A nanobody against a YCII-related protein from Spirosoma

This site posed a mixed chemical problem. The target, a YCII-related domain-containing protein from Spirosoma (possibly a single domain of it), offered a strand with backbone groups free for hydrogen bonding, beside helices that carried hydrophobic side chains. Acidic and basic residues lay close together around both, so a binder charge that suited one neighbor risked repelling the next.

Target sequence: MKYVIHAYDHPASLDRRMAVRPAHLDYVRQLKANGQFILGGALLDPDGQMIGSMLMLELESDEQLRQYLLTDPYIVERVWDRIDVKPFRQADV

Starting nanobody sequence: QVQLVESGGGLVQAGGSLRLSCAASGRTDNIEHMGWFRQAPGKEREFVAVVRFSSEKTDYAHSVKGRFTISRDNAKNTVYLQMNSLKPEDTAVYYCAVALEIYRYTLKFYWGQGTQVTVSS

Backbone model:
Amino acid sequence: MKYVIHAYDHPASLDRRMAVRPAHLDYVRQLKANGQFILGGALLDPDGQMIGSMLMLELESDEQLRQYLLTDPYIVERVWDRIDVKPFRQADV
Amino acid sequence: QVQLVESGGGLVQAGGSLRLSCAASGRTDNIEHMGWFRQAPGKEREFVAVVRFSSEKTDYAHSVKGRFTISRDNAKNTVYLQMNSLKPEDTAVYYCAVALEIYRYTLKFYWGQGTQVTVSS
């Protein structure tokens, strides 16, 4: 199952985001090595400042999704305030 | 808004036991999961244990499986962490966390202030 994640940073958390980012990217590389990362990146405000993240993951179960929510350094280190997670079906185009 | 209060930390010798508790108060209508994380000095915060409120299913970090047990008081929004066979490596500040489903598919995270656990060799 594919999942689309929109995550929103805590207000005034850019310094924390930059400090945690190496751990987050390392974790994302682990997901990629396991075939669990499709794409992702920073969400930007109109001035180009990072204010959140978007990720698309390929996970086998709800349990793997729950494990992700417990593990991502941006969650654990309080970069993200809230997360919207939806199952996703890619259009066949 | 949700408030989390941890208690039960302290100093214990290796091989000993401690029981942590975390009480959630405020707007707690739709807790998705609640659990424990820890942070040792100079290290990143890491997952320890969680219970999912809808199914009561539990999960544990590999390093604590078989030694730690998370449980929940169904009459209260309270979770407990029973920590047995403690090791010096378990020394950390332990944080309670809750994921609140504020509407369908959207989770908001709240964290406690932490409680110190120190395991002496």

Residues were numbered sequentially along each chain, without an antibody numbering scheme. Nothing was measured at the bench: all structures were predicted, and each effect was judged from how the model scored the interface.

At the start, the binder's CDR3 ran along the target strand, with Tyr105, Leu107 and Phe109 making backbone hydrogen bonds to target Val85, Ile83 and Asp81, respectively. Binder framework residues Phe37, Arg45, Phe47 and Trp111, with Val50 of CDR2, covered target Leu70 and Val76. Binder Glu32, Arg52 and Lys57 formed salt bridges in the charged patch of target Asp62, Glu63 and Arg66. Each mutant was made from, and compared with, the best design up to that point, called the parent.

The first mutant changed binder Leu107 to Gln in CDR3. Predicted binding was greatly reduced. Leucine had made a backbone hydrogen bond with target Ile83, whereas the glutamine mutant could not be placed on the target with confidence. Glutamine has the same backbone groups, so the side chain was the likely cause, perhaps because a polar amide suited these hydrophobic surroundings poorly. The parent was kept.

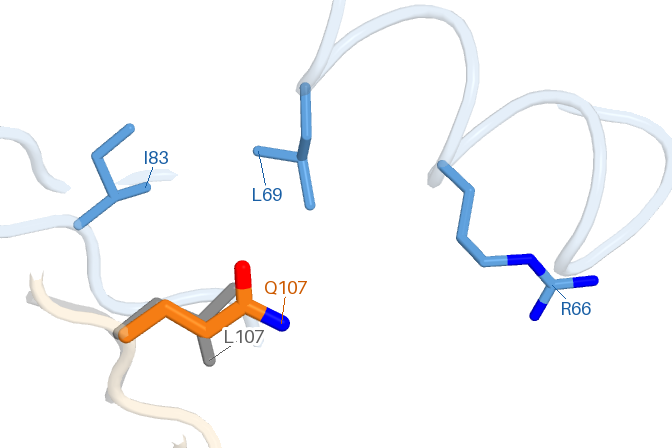
Binder Leu107 to Gln near target Arg66, Leu69 and Ile83, with the old side chain in gray, the new one in orange and target residues in blue. Each close-up shows one of several predicted models, with close polar atoms joined by dashes; some don't hold up in repeat predictions, and the text doesn't count them.

In CDR2, binder Arg52 was changed to Tyr, and this mutant came out ahead in the prediction. Arginine had formed salt bridges with target Asp62 and Glu63, but had also rested against the like-charged Arg66. Tyrosine kept the contact with Arg66 without the charge. Elsewhere, binder Glu32 lost its salt bridge to Arg66, and binder Lys57 now lay near that arginine. An aromatic ring beside a guanidinium group was apparently worth more than the lost ion pairs. This mutant became the parent.

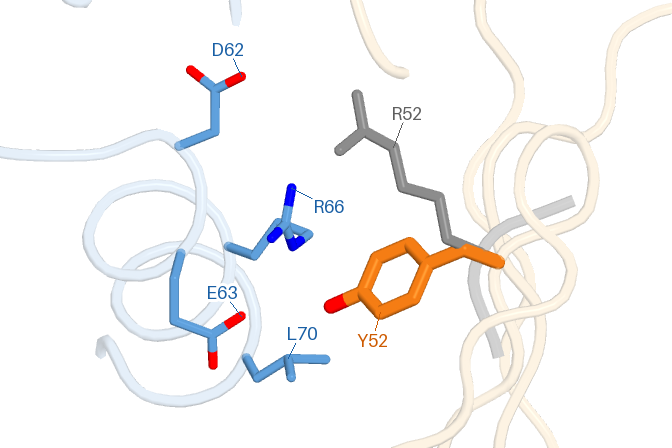
Binder Arg52 to Tyr, with target Asp62, Glu63, Arg66 and Leu70.

Binder Asp59 to Gly in CDR2 was combined with Phe109 to Met in CDR3. The result was expected to be a much weaker binder. Asp59 had hydrogen-bonded to target Gln67, although it sat near the acidic Glu63; glycine made no lasting contact. Methionine retained the backbone bond to target Asp81 but lost the ring's packing against Ile75 and Ile83. Either loss could have been responsible, and neither change was carried forward.

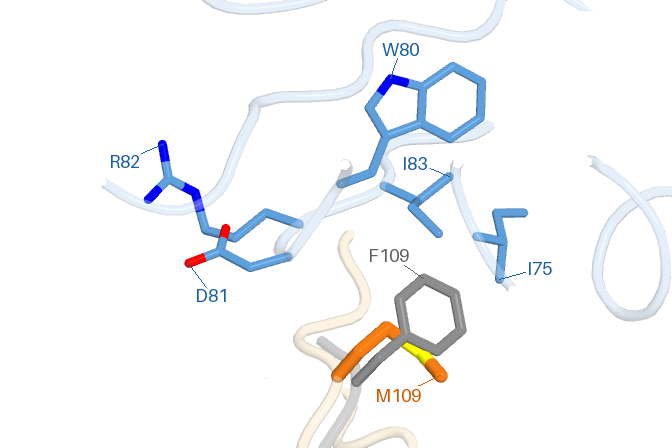
Binder Phe109 to Met, with target Ile75, Asp81 and Ile83 among the residues drawn.

With binder Thr106 changed to Lys in CDR3, computed binding went down. Threonine had hydrogen-bonded to target Asp84. Lysine lay against that aspartate and formed a salt bridge, but also approached the positive Lys86. Binder Tyr105 lost its contact with Lys86, while Leu107 gained one with target Ile83. Repulsion may have offset the new ion pair, so threonine stayed.

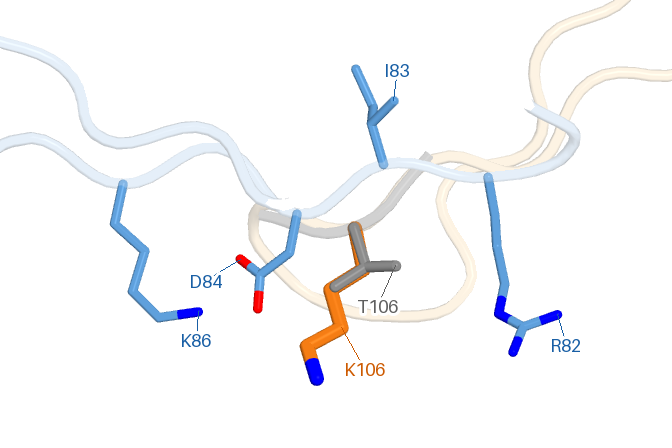
Binder Thr106 to Lys, with target Arg82, Ile83, Asp84 and Lys86.

A double mutant, binder Leu107 to Ile and Phe109 to Pro, was inferior by the score. Isoleucine kept the backbone bond to target Ile83 and added packing against Leu69 and Ile83, and binder Lys108 settled against target Asp81. Proline still touched Ile83 but lost Ile75 and the backbone bond to Asp81, consistent with its lack of an amide hydrogen. That was a plausible cause, though the two changes were not separated. Both were dropped.

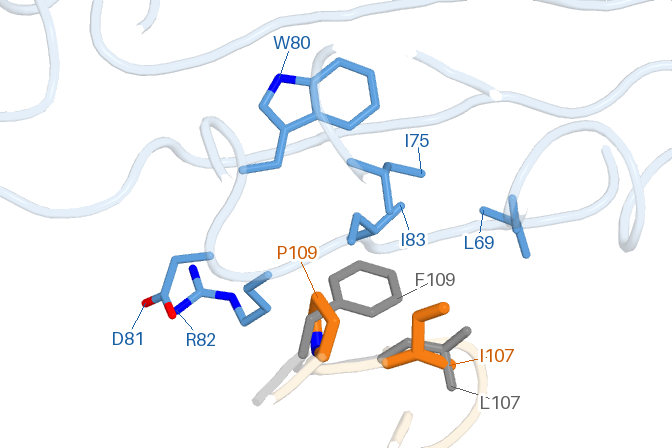
Binder Leu107 to Ile and Phe109 to Pro, with target Leu69, Ile75, Asp81 and Ile83.

Binder Phe109 to Asn, made alone, reduced predicted binding. Phenylalanine had pressed against target Ile75 and Ile83 and bonded to the Asp81 backbone, whereas asparagine only grazed these residues. A short polar side chain probably could not fill the space between the isoleucines, and the strand pairing loosened as well. The parent was unchanged.

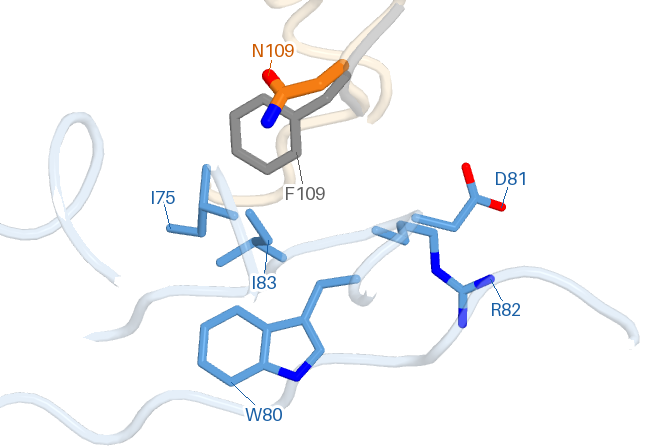
Binder Phe109 to Asn, with target Ile75, Trp80, Asp81, Arg82 and Ile83.

Changing binder Thr106 to Arg gave a mutant that came out behind in the prediction. In place of threonine's hydrogen bond, arginine made a salt bridge and side-chain contact with target Asp84, but it also came near target Arg82. As with lysine, reaching the aspartate meant approaching one of its basic neighbors on the strand, which suggested why the small neutral threonine did better. It was retained.

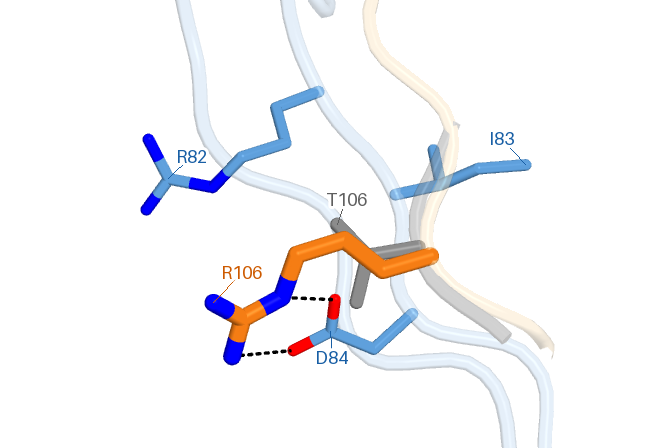
Binder Thr106 to Arg, with target Arg82, Ile83 and Asp84.

Next, binder Leu107 was changed to Tyr, and computed binding went down. Tyrosine preserved the backbone bond to target Ile83 and reached Val85, but binder Phe109 lost its backbone bond to Asp81. The larger ring may have pushed the neighboring stretch of CDR3 away from the strand. Leucine stayed.

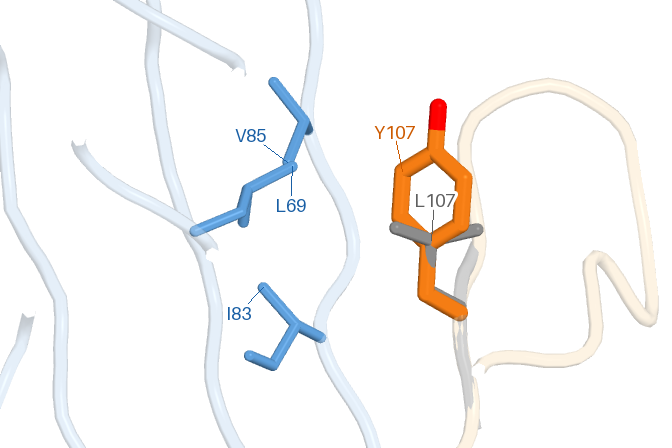
Binder Leu107 to Tyr, with target Leu69, Ile83 and Val85.

The mutant with binder Tyr105 to Leu and Phe109 to Lys was expected to be a weaker binder. Leucine kept the backbone bond to target Val85 and exchanged tyrosine's contact with Lys86 for contacts with Val85 and Pro87. Lysine held the Asp81 backbone bond but engaged neither Ile75 nor Ile83. Binder Thr106 also drew against target Asp84, and Asp59 moved away from target Glu63. The lost aromatic packing was a reasonable suspect, but the effect belonged to the pair, which was discarded.

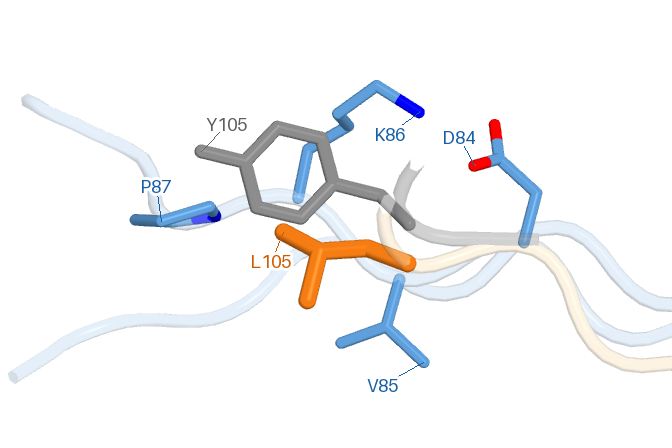
Binder Tyr105 to Leu, with target Asp84, Val85, Lys86 and Pro87.

Binder Arg104 to Glu, in CDR3, left predicted binding about the same. Arginine had no persistent contact with the target, and glutamate only brushed target Lys86. Charge seemed to matter little at a position so loosely engaged, and the change was not adopted.

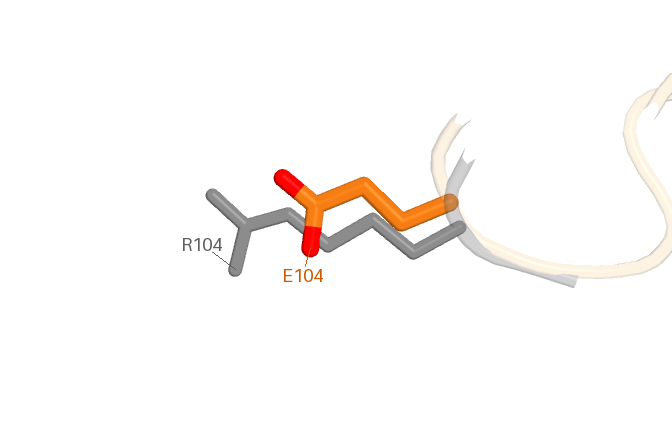
Binder Arg104 to Glu, with no target residue near enough to be drawn.

When binder Ile102 was shortened to Val, also in CDR3, the mutant was roughly level with the parent by the score. Isoleucine had made only a glancing contact with target Arg82, and valine made none that persisted. That contact presumably contributed little. The parent kept its isoleucine.

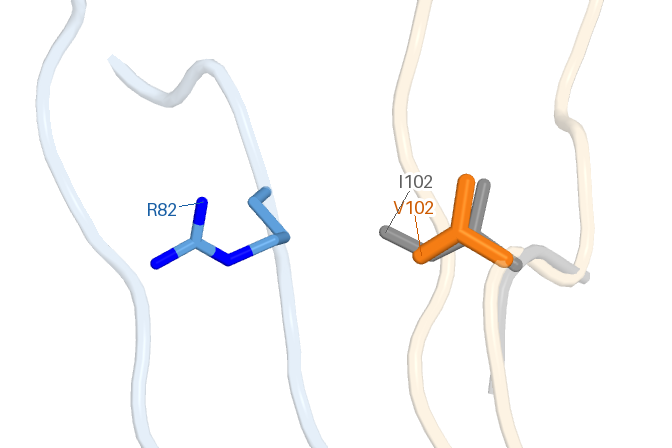
Binder Ile102 to Val, with target Arg82.

For binder Phe109 to Arg, computed binding went down sharply. Arginine kept the Asp81 backbone bond and the contact with target Ile75, and added a hydrogen bond to the backbone of Leu69, but it lost Ile83. The new bond probably could not pay for putting a charge where a ring had lain between hydrophobic side chains. The change was rejected.

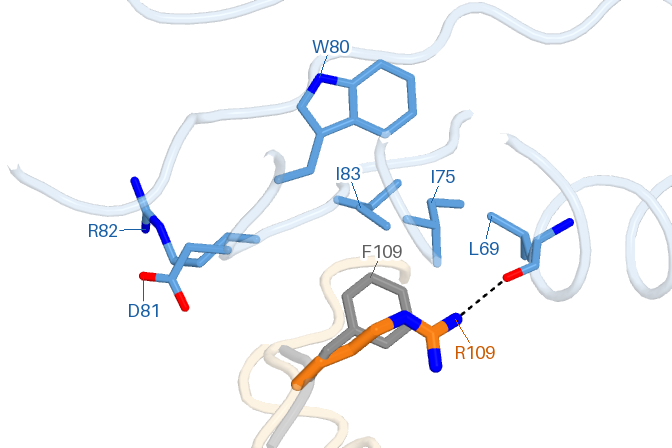
Binder Phe109 to Arg, with target Leu69, Ile75, Asp81 and Ile83 among the residues drawn.

Binder Tyr52 to Phe came out behind in the prediction. Phenylalanine still lay against target Arg66 and additionally touched Leu70, while binder Leu107 gained contact with target Leu69. These contacts did not explain the decline. The only chemical difference was the hydroxyl, which may have suited the polar surroundings, although no hydrogen bond was seen for it. Tyrosine stayed.

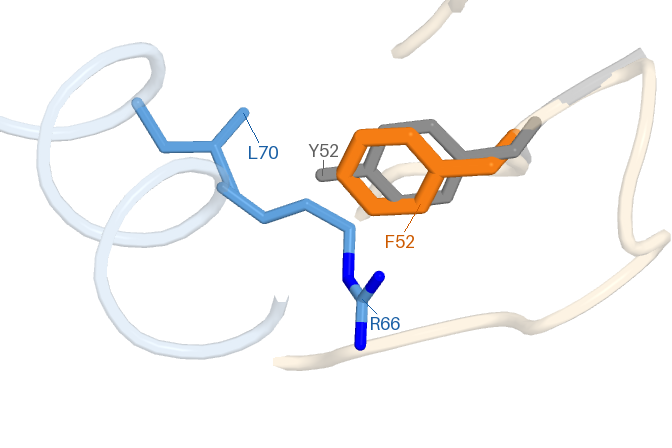
Binder Tyr52 to Phe, with target Arg66 and Leu70.

Replacing binder Phe109 with Ile reduced predicted binding. The backbone bond to target Asp81 survived, but the packing against Ile75 and Ile83 did not. Hydrophobicity alone therefore seemed insufficient, and the shorter, branched side chain probably lacked the reach and flat face of the ring. Phenylalanine was kept.

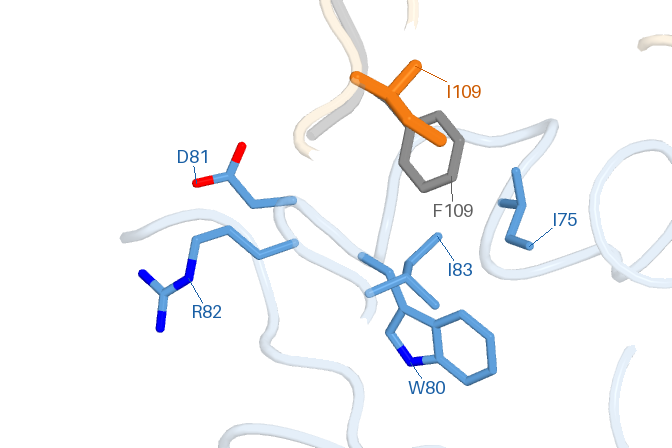
Binder Phe109 to Ile, with target Ile75, Trp80, Asp81, Arg82 and Ile83.

The binder Tyr52 to Asn mutant was far inferior by the score. Tyrosine had rested against target Arg66; with asparagine, the model found no reliable arrangement of the complex, so no new contacts could be read. Together with the phenylalanine mutant, this suggested that both the ring and its hydroxyl contributed, and that a small polar group was no substitute. The parent stood.

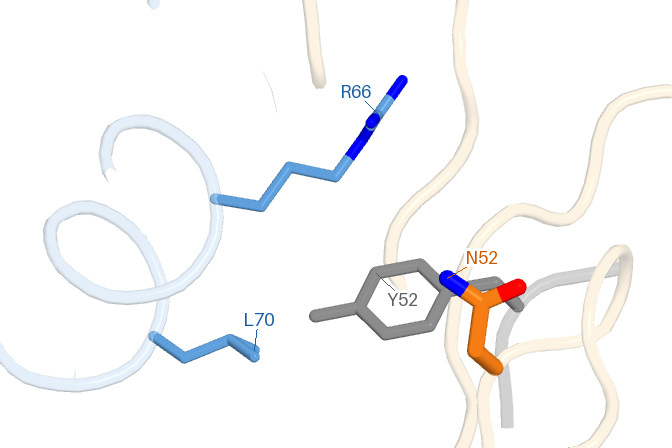
Binder Tyr52 to Asn, with target Arg66 and Leu70.

Binder Arg104 was then changed to Pro, and predicted binding was improved. Arginine had made no lasting contact, and proline only skimmed target Asp84, too little to account for the gain. Since glutamate had made no real difference here, removal of the positive charge was an unlikely explanation. Proline may instead have restrained CDR3 in a shape suited to strand pairing. This mutant became the parent.

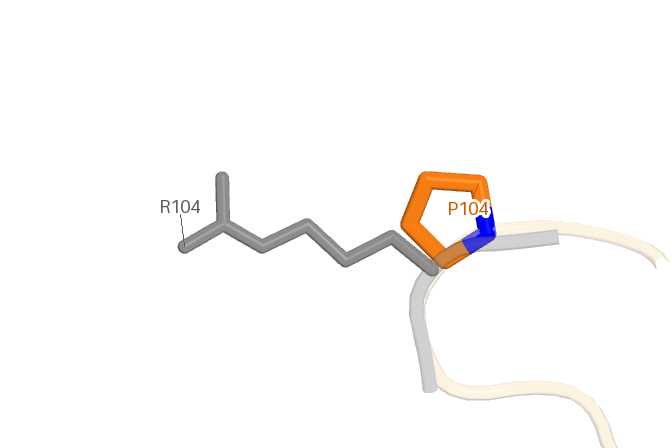
Binder Arg104 to Pro, with no target residue within drawing range.

Binder Lys57 to Ser in CDR2 was made together with Tyr105 to Gly in CDR3. The mutant was expected to be a stronger binder. Lysine had formed a salt bridge with target Glu63 while sitting near the like-charged Arg66; serine gave up the bridge and only lightly touched Arg66. Glycine lost tyrosine's contact with target Lys86 but kept the backbone bond to Val85, and binder Pro104 gained a backbone hydrogen bond to Lys86. Relief of repulsion, a closer backbone fit, or both could have helped. The two changes were carried forward together into the new parent.

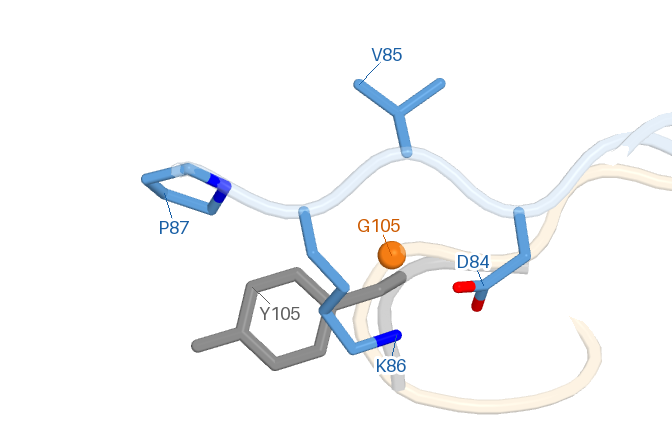
Binder Tyr105 to Gly, with target Asp84, Val85, Lys86 and Pro87.

With binder Tyr52 to Glu and Pro104 to His, the mutant came out far behind in the prediction. Glutamate replaced the ring's contact with target Arg66 by a salt bridge, and histidine kept the backbone hydrogen bond to Lys86. The contacts alone gave no clear reason for so large a drop. Loss of the ring, a new acid near target Asp62 and Glu63, or loss of proline's restraint might each have contributed. Neither change was kept.

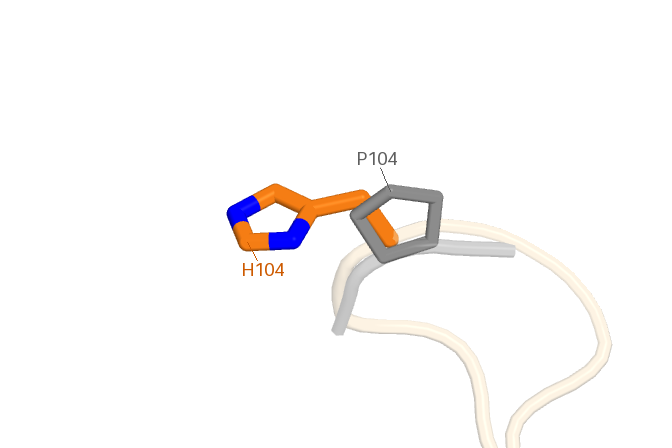
Binder Pro104 to His, with no target residue close enough to appear.

Binder Gly105 to Lys was paired with Phe109 to Lys, and computed binding went down steeply. The parent had bonded to the backbone of target Val85 and Asp81 through these positions, with the ring against Ile75 and Ile83. The mutant had no dependable modelled position on the target. Removing the ring and adding positive charge along a strand bearing Arg82 and Lys86 were plausible causes, but could not be told apart. The parent was retained.

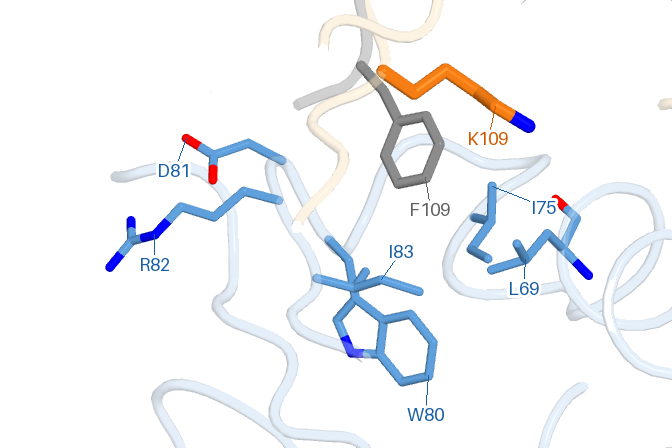
Binder Phe109 to Lys, with the mutant overlaid on the parent's pose near target Ile75, Asp81 and Ile83.

The best design overall carried Arg52 to Tyr, Lys57 to Ser, Arg104 to Pro and Tyr105 to Gly. It was far superior to the starting nanobody by the score, and its interface was predicted with confidence.

Final nanobody sequence: QVQLVESGGGLVQAGGSLRLSCAASGRTDNIEHMGWFRQAPGKEREFVAVVYFSSESTDYAHSVKGRFTISRDNAKNTVYLQMNSLKPEDTAVYYCAVALEIYPGTLKFYWGQGTQVTVSS

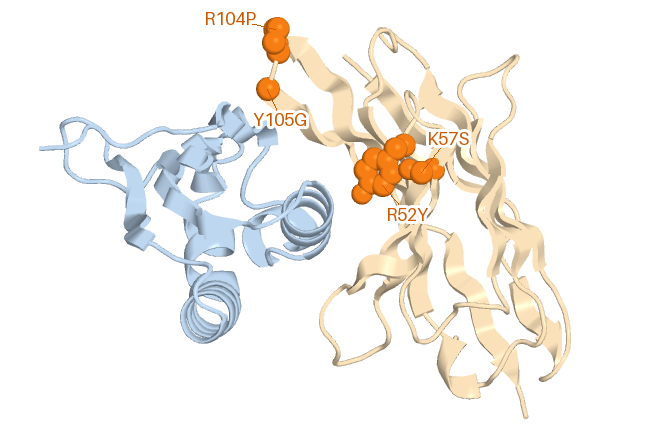
The whole final complex, with the target in pale blue, the binder in pale orange and side chains that differ from the start as orange spheres.

Overall, the predictions favored a binder whose CDR3 backbone, from position 104 to 109, followed the target strand from Lys86 back to Asp81. Phe109, against target Ile75 and Ile83, was preferred to every replacement tried. Leucine did better at 107 than polar glutamine or bulky tyrosine, and the small neutral threonine at 106 suited target Asp84 better than long basic side chains. Proline was favored at 104. Glycine at 105 and serine at 57 were supported only as a pair.

On the helical side, the predictions favored tyrosine at binder position 52, against target Arg66. Binder Phe37, Arg45, Phe47, Val50 and Trp111 covered target Leu70 and Val76, and Asp59 hydrogen-bonded to target Gln67, although none of these was varied on its own. The changes to avoid, by the predictions, were those that removed the ring at 52 or 109, disturbed the strand pairing, put polar or charged groups against the hydrophobic patch, or gained a salt bridge at the price of a neighboring like charge.